The starting design is a 63-residue minibinder that lays two helices against the GST N-terminal domain of DDB_G0274223, a glutathione S-transferase domain-containing protein from Dictyostelium discoideum. Every structure and binding outcome described here comes from computational prediction rather than measurement.

Target sequence: KVDYIFYTNNTPNTYKIKLILLELEKKHSITFESRYINITKKENYSDEFVKINPNKKVPAIVDQTGEKPFVVFESVSILIYLAQKYNTFL

Starting binder: SDEEFFKELKESLEEDIEKLEDLENKYKNDPGGKKFRKVARNLRKFLKDILEIVKKILKEFNQ

Predicted structure:
């Protein structure tokens, strides 16, 4: 079980989240797994993904470090969430 | 292409930096927002450092 699941379509906008996750992996020993969402094949509209992010967009993360999975989506929201949780940028 | 990827990443970083600055300004007079503003400022610095690297990479494509 990894600490974070990172949903991405491997575009530049989503890559920013990978960069912060890599930094946290280095500094805080977190683990994450990238999962590709094929927008061209409309995988973002699948029942499985809509349950995770009703906006049907990437990037999104699932924080699995607590008692229950917690989903964060929207790139700036994800960045702030991780920065606040790990105090990396303070 | 790699050049197009980095151009899009540059634009995406610039957008997020602006959003963070706007959020900092929105809460600048909120005493309960001091920690949030510090996090946003430091995150903006992180993104600016990445942006400078991306700009250097793009300059190499335009040699």
């Amino acid at each position: 079980k990894v600490d974070y699941i990172f949903y991405t379509n491997n575009t530049p906008n989503t890559y920013k989240i990978k960069l912060i996750l890599l930094e946290l992996e280095k500094k805080h020993s977190i683990t994450f797994e990238s999962r590709y969402i094929n927008i061209t094949k409309k995988e973002n509209y699948s029942d499985e993904f809509v349950k995770i992010n009703p906006n049907k967009k990437v990037p999104a993360i699932v924080d699995q470090t607590g008692e229950k999975p917690f989903v964060v989506f929207e790139s700036v929201s994800i960045l702030i969430y991780l920065a606040q949780k790990y105090n990396t940028f303070l | 292409s790699d050049e197009e990827f980095f151009k899009e990443l540059k634009e995406s970083l610039e957008e997020d930096i602006e959003k963070l600055e706007d959020l900092e300004n929105k809460y600048k007079n909120d005493p309960g927002g001091k920690k949030f503003r510090k996090v946003a400022r430091n995150l903006r610095k992180f993104l600016k450092d990445i942006l400078e690297i991306v700009k250097k990479i793009l300059k190499e494509f335009n040699q």

On the binder's first helix, Phe5, Glu8 and Leu9 gather around target Pro12. Binder Ser12 hydrogen-bonds to target Asn13 and Lys16, and that lysine also rests against binder Leu13 and forms a salt bridge with binder Asp16. The second helix offers a mostly hydrophobic face, with Phe36, Val39, Leu43, Phe46 and Leu47 covering a target patch that includes Leu79, Ile80, Ala83, Phe89 and Leu90.

Each step makes several substitutions in the current lead, the best binder so far, and is judged against it. The outcome therefore belongs to the whole group.

Step 1 tries Phe5Val/Asp16Leu/Val39Thr and gives a large predicted loss. No reliable bound arrangement emerges, so only the old contacts offer clues. Leucine cannot replace the salt bridge to target Lys16, and valine has less surface than phenylalanine to offer target Pro12 and Tyr15.

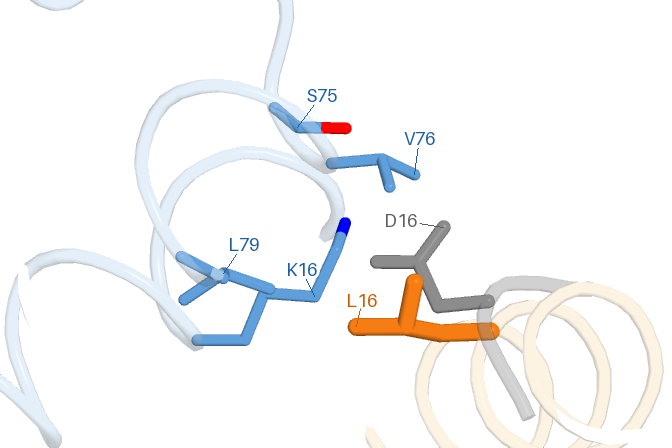
Asp16Leu, with the old side chain in gray, the new one in orange, and target Lys16, Ser75, Val76 and Leu79 in blue. The close-ups each come from a single predicted structure, whose polar contacts are dashed; some don't hold up in repeat predictions, and the text doesn't count them.

With Leu9Asp/Asp16Asn/Phe36Ile in step 2, predicted affinity decreases sharply. Binder Asn16 hydrogen-bonds to target Ser75 but gives up the salt bridge, while Ile36 still meets target Ile80. The missing charge pair is one plausible cost, and the new carboxylate against nonpolar target Pro12 is another.

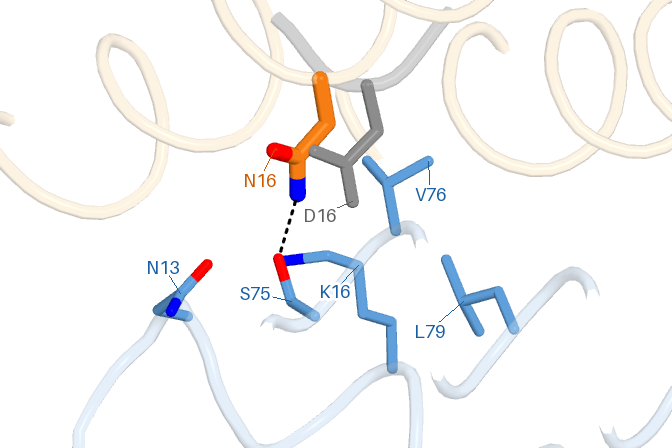
Asp16Asn among target Asn13, Lys16, Ser75 and Val76.

Step 3, Leu20Ser/Phe36Ile/Leu43Ala, is predicted to be very damaging. All three positions lose their hold on target Ile80, binder Ala43 reaches only target Leu79, and the binder shifts. The smaller side chains probably leave this hydrophobic patch poorly covered.

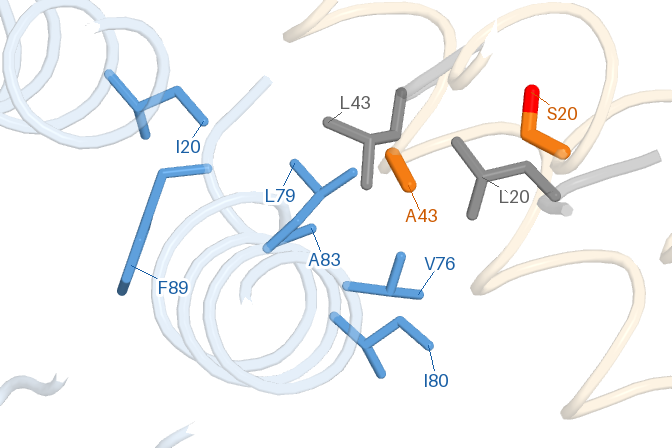
Leu43Ala and Leu20Ser opposite target Val76, Leu79, Ile80 and Phe89.

In step 4, Phe5Ile/Leu9Tyr/Phe46Leu is inferior by the score. Binder Ile5 only grazes target Pro12 and Tyr15, and Leu46 hardly reaches target Phe89, suggesting that both lack the reach of the rings they replace. Tyrosine at position 9 contacts target Pro12 just as leucine does, without finding new partners.

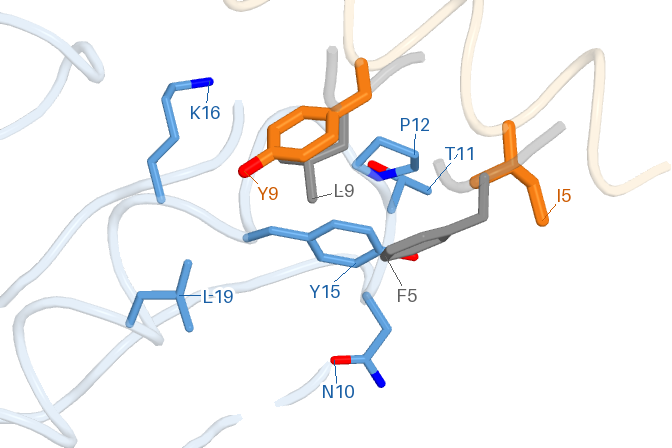
Phe5Ile and Leu9Tyr beside target Pro12, Tyr15, Lys16 and Leu19.

Step 5 introduces Phe5Ile/Ser12Trp/Asp16Trp, and the predicted effect is strongly negative. The binder can no longer be placed with confidence. Bulky rings replace the small polar partners of target Asn13 and Lys16, which may crowd the site as well as remove its charge pairing.

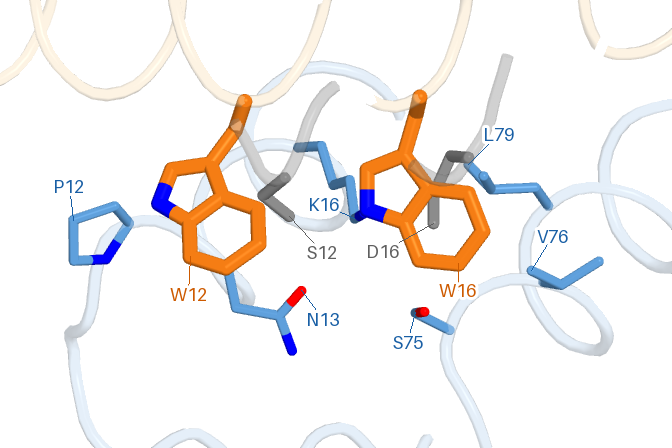
Ser12Trp and Asp16Trp with target Asn13, Lys16, Ser75 and Val76.

Ser12Tyr/Asp16Gln/Val39Leu, in step 6, brings a heavy predicted loss. The modelled complex is too uncertain to read new contacts from. Glutamine is polar but neutral, so it cannot reproduce the salt bridge to target Lys16, and tyrosine is unlikely to match serine's hydrogen-bond geometry.

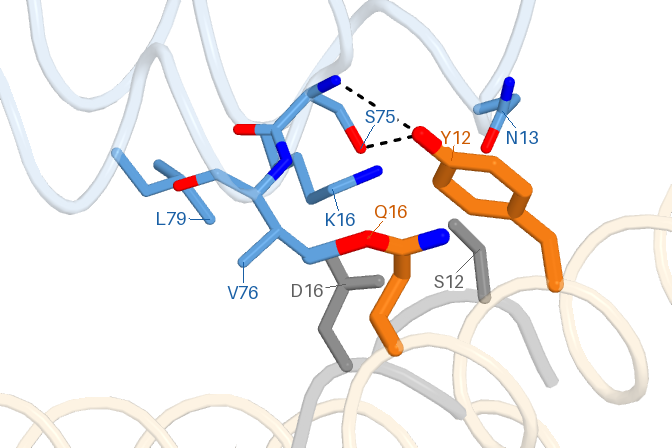
Asp16Gln and Ser12Tyr near target Asn13, Lys16 and Ser75.

For step 7, Phe5Leu/Asp16Gln/Val39Tyr, predicted affinity decreases steeply, again without a trustworthy placement. Keeping binder Ser12 is not enough when the ring beside target Pro12 and the charge beside target Lys16 are gone. Tyrosine may also be too large for valine's place against target Ala83, Gln84 and Leu90.

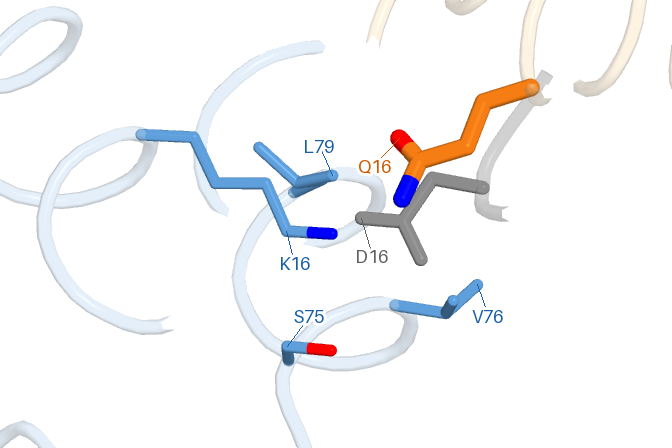
Asp16Gln facing target Lys16, Ser75, Val76 and Leu79.

Step 8 makes Lys19Tyr/Val39Gln/Phe46Gln, which is far inferior by the score. Binder Tyr19 keeps the contact with target Val76, and Gln39 adds a hydrogen bond to target Gln84. However, position 39 lets go of target Ala83 and Leu90, and position 46 leaves target Phe89. The polar contact seems poor compensation for so much lost packing.

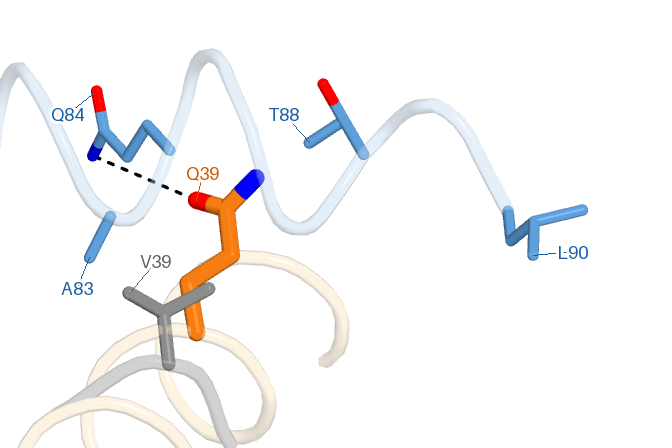
Val39Gln alongside target Ala83, Gln84, Thr88 and Leu90.

In step 9, Phe5Ser/Leu9Met/Leu43Met is predicted to be highly damaging, and no dependable binding mode appears. Serine removes the aromatic surface that covers target Pro12 and Tyr15, a likely liability. The methionines preserve hydrophobic character, but their own effects cannot be separated out.

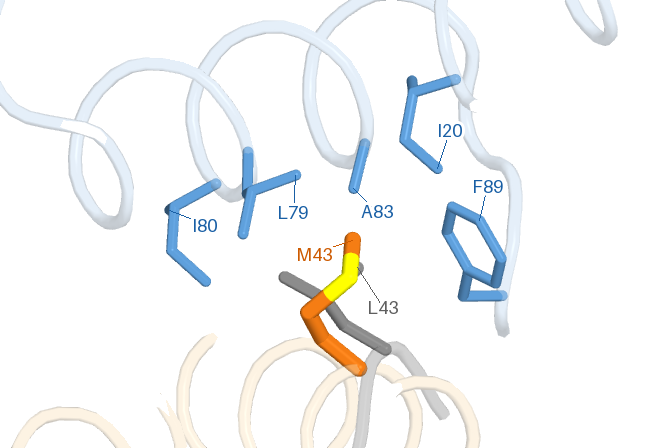
Leu43Met amid target Ile20, Leu79, Ile80, Ala83 and Phe89.

Step 10 tests Phe5Asp/Lys35Arg/Leu43Phe and yields a large predicted loss, with the binder's position left unresolved. Aspartate is probably a poor partner for target Pro12 and Tyr15, and phenylalanine may overfill leucine's space by target Leu79 and Ile80. Binder Lys35 has no stable contact to lose.

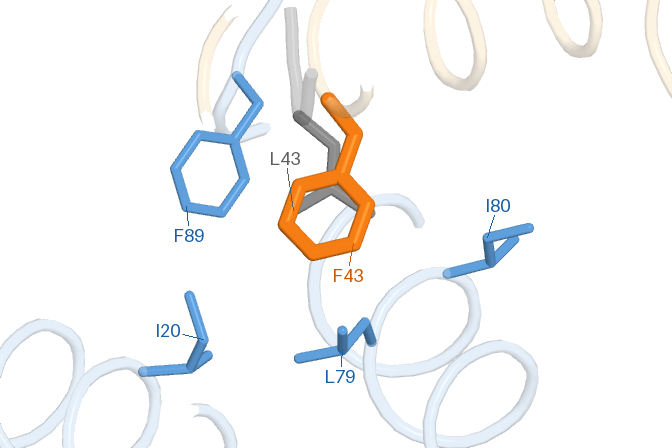
Leu43Phe with target Ile20, Leu79, Ile80 and Phe89.

With Phe5Trp/Leu9Phe/Val39Ile in step 11, predicted affinity increases. Binder Trp5 stays on target Pro12 and Tyr15, while Phe9 extends beyond leucine's contact with target Pro12 to reach Tyr15, Lys16 and Leu19. Binder Ile39 retains only target Gln84 among valine's partners. Elsewhere, binder Asp16 gains a hydrogen bond to target Ser75, Leu43 reaches target Ala83, and Phe46 meets target Leu19.

Broader aromatic packing around an intact polar center is a reasonable explanation, though no single substitution can claim the credit. All three are carried forward in the current lead.

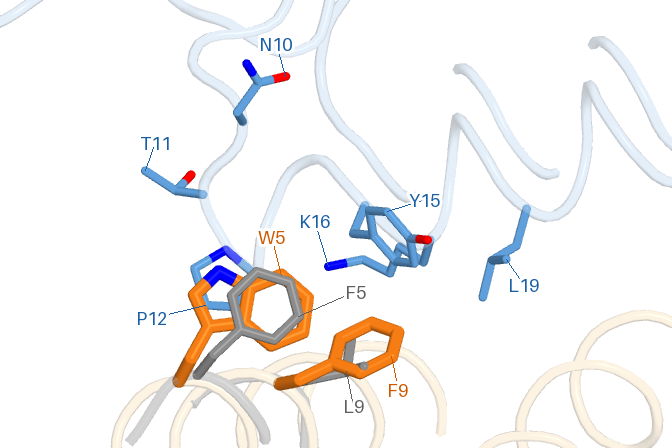
Phe5Trp and Leu9Phe beside target Pro12, Tyr15, Lys16 and Leu19.

Step 12 applies Asp16Trp/Ile39Thr/Asn42Thr, and the predicted effect is severely negative. Even with the new aromatics, the complex cannot be modelled reliably. Removing the aspartate that bonds to both target Lys16 and Ser75 is a likely cause, although the threonines may also disturb packing against target Gln84 and Leu90.

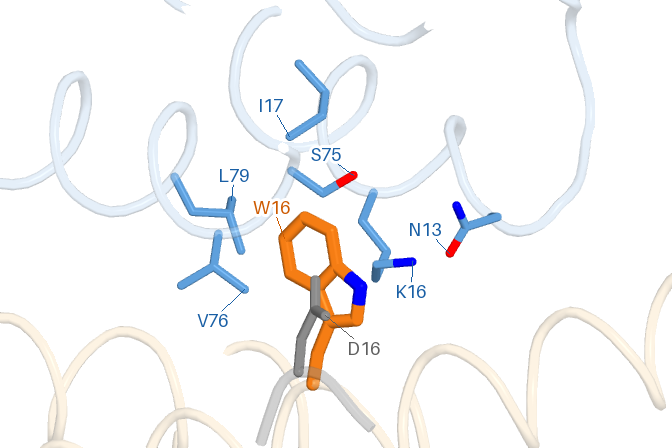
Asp16Trp among target Asn13, Lys16, Ser75 and Val76.

Phe9Gln/Leu13Gln/Lys35Tyr, in step 13, is much inferior to the current lead by the score. Position 9 retreats to target Pro12 alone, Gln13 merely brushes target Lys16, and Tyr35 finds no firm contact. Lysine has a long hydrocarbon stem, and the target's Lys16 may benefit from nonpolar neighbors along it.

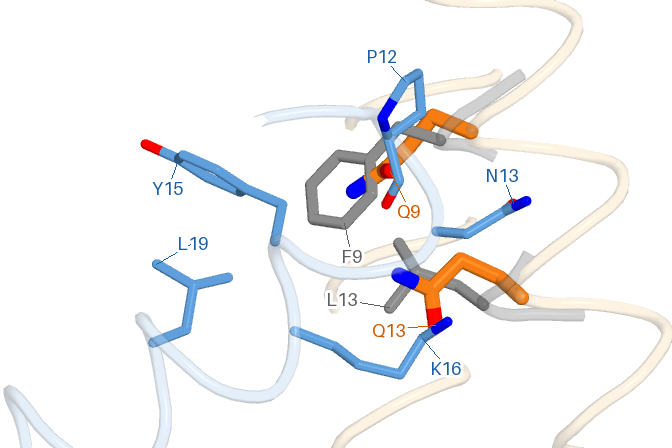
Phe9Gln and Leu13Gln opposite target Pro12, Tyr15, Lys16 and Leu19.

Step 14, Glu8Met/Ser12Leu/Asn42Phe, produces a predicted loss. Binder Met8 stays on target Pro12, and Phe42 adds contact with target Ala83. Binder Leu12 lies against target Pro12 and Asn13 but cannot make serine's hydrogen bonds, and the bond from binder Asp16 to target Ser75 also disappears. The extra hydrophobic surface apparently fails to repay those polar losses.

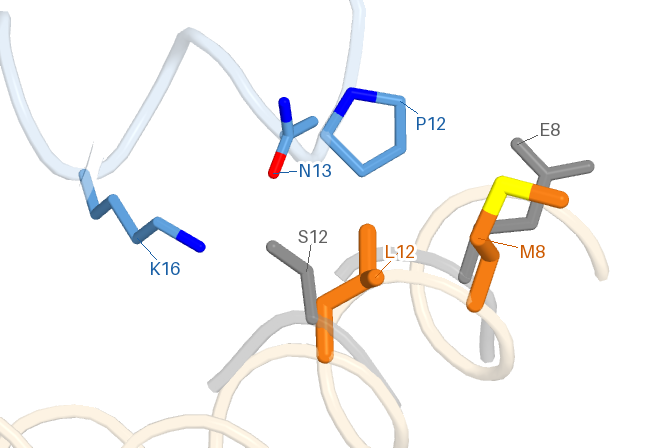
Ser12Leu and Glu8Met near target Pro12, Asn13 and Lys16.

In step 15, Leu13Glu/Ile39Gly/Leu43Val makes predicted affinity decrease greatly. Binder Glu13 forms a new salt bridge with target Lys16, but Phe9 loses that lysine and target Leu19. On the second helix, Gly39 gives up target Gln84 and Val43 no longer reaches target Ala83. Thinner packing on both helices seems to outweigh the added charge pair.

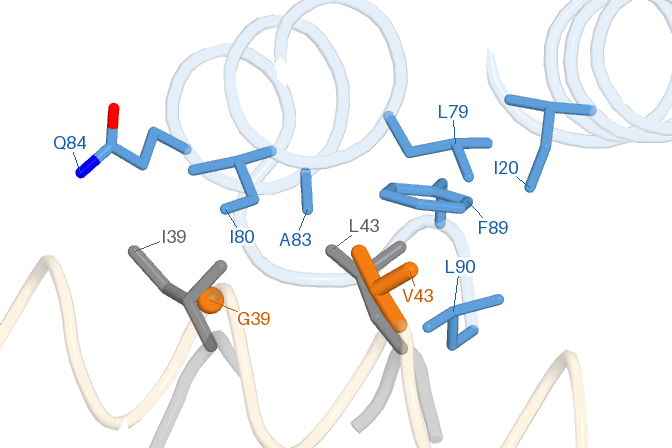
Leu43Val and Ile39Gly facing target Leu79, Ile80, Ala83 and Gln84.

Step 16 brings Glu4Gln/Leu20Phe/Asn42Gly, which is predicted to be tolerated, with essentially no change. Position 4 has no lasting target contact in either form. Binder Phe20 keeps target Val76 and Ile80 and adds Leu79, while Gly42 drops target Leu90, which binder Ile39 picks up. These changes may cancel or may each matter little, and they are not carried forward.

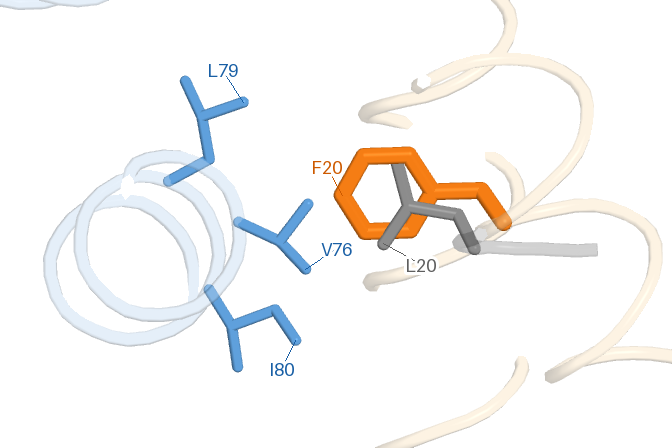
Leu20Phe alongside target Val76, Leu79 and Ile80.

Ser12Gln/Ile39Leu/Ile50Trp gives a large predicted loss in step 17. Binder Gln12 touches target Asn13 without serine's hydrogen bonds, a plausible cost, and binder Leu47 loses target Leu79. The other contacts do little to explain the result: Leu39 adds target Ala83 and Leu90, and Trp50 remains on target Leu19.

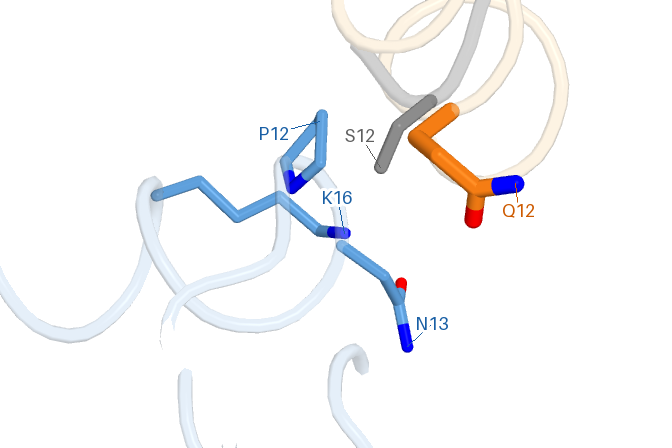
Ser12Gln with target Pro12, Asn13 and Lys16.

Step 18, Leu13Phe/Asp16Asn/Leu20Met, is predicted to be severely damaging and leaves no credible bound structure. Asparagine has nearly the shape of aspartate, so this again hints that the charge beside target Lys16 matters. A bulkier residue at binder position 13 could also crowd that lysine.

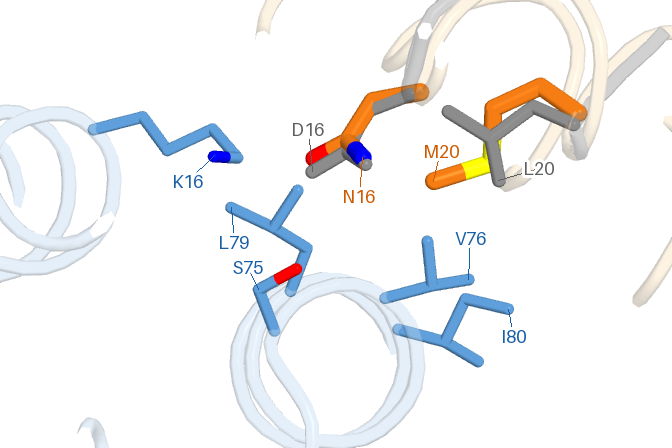
Asp16Asn and Leu20Met near target Lys16, Ser75, Val76 and Ile80.

In step 19, Lys35Arg/Ala40Leu/Phe46Arg is predicted to be advantageous. Where binder Lys35 only skims target Asn87, Arg35 hydrogen-bonds to it and to the backbone of target Gln84. Binder Leu40 reaches target Ile80, which alanine does not, and Arg46 exchanges packing on target Leu19 and Ile20 for a salt bridge with target Glu23.

Binder Phe36 loses target Ile80 and Phe9 loses target Leu19, but the new contacts appear to more than compensate. Lys35Arg also appears in step 10's large loss, a reminder that a group's outcome says little about any one member. All three substitutions join the current lead.

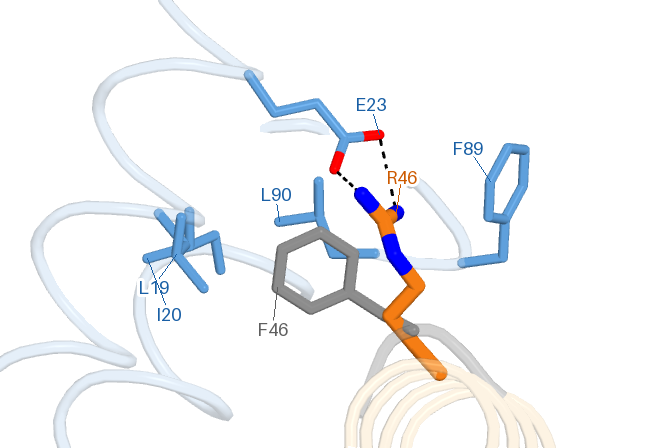
Phe46Arg among target Leu19, Ile20, Glu23 and Phe89.

The best design overall thus combines Phe5Trp/Leu9Phe/Val39Ile with Lys35Arg/Ala40Leu/Phe46Arg. It is far superior to the start by the score, and its interface is predicted with confidence.

Final binder: SDEEWFKEFKESLEEDIEKLEDLENKYKNDPGGKRFRKILRNLRKRLKDILEIVKKILKEFNQ

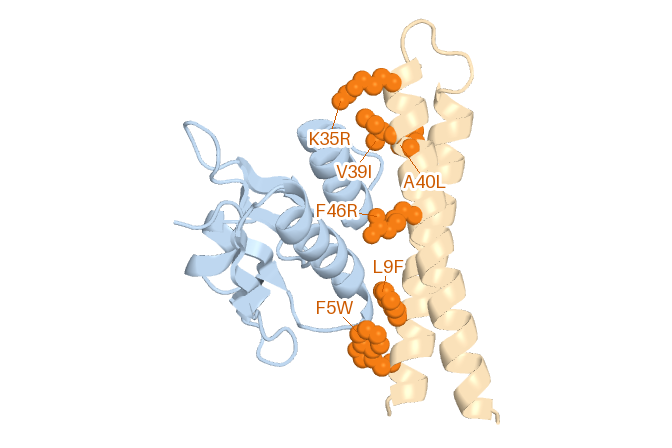
The whole final complex, with the target in pale blue, the binder in pale orange, and side chains that differ from the start as orange spheres.

Against this target, the predictions favor a polar center built around target Lys16. That means a small hydrogen-bonding serine at binder position 12, leucine at 13 and a negatively charged aspartate at 16, even though the aspartate sits near target Glu74. Every design that replaces one of these fares worse, though always with other substitutions present.

On either side, the predictions favor well-fitted hydrophobic groups. Binder Trp5 and Phe9 cover target Pro12 and Tyr15, leucines at 20, 40 and 43 surround target Ile80, and isoleucine or valine at 39 lies against target Gln84. Phenylalanine also appears acceptable at 20. Long, charged side chains suit the nearby polar groups, with binder Arg35 reaching target Asn87 and Arg46 pairing with target Glu23.

The changes to avoid, on this computed evidence, are neutralizing position 16, enlarging 12, removing the ring at 5, making 9 or 39 polar, and replacing the leucine at 43. A new hydrogen bond or salt bridge looks most useful when the main hydrophobic patches stay covered.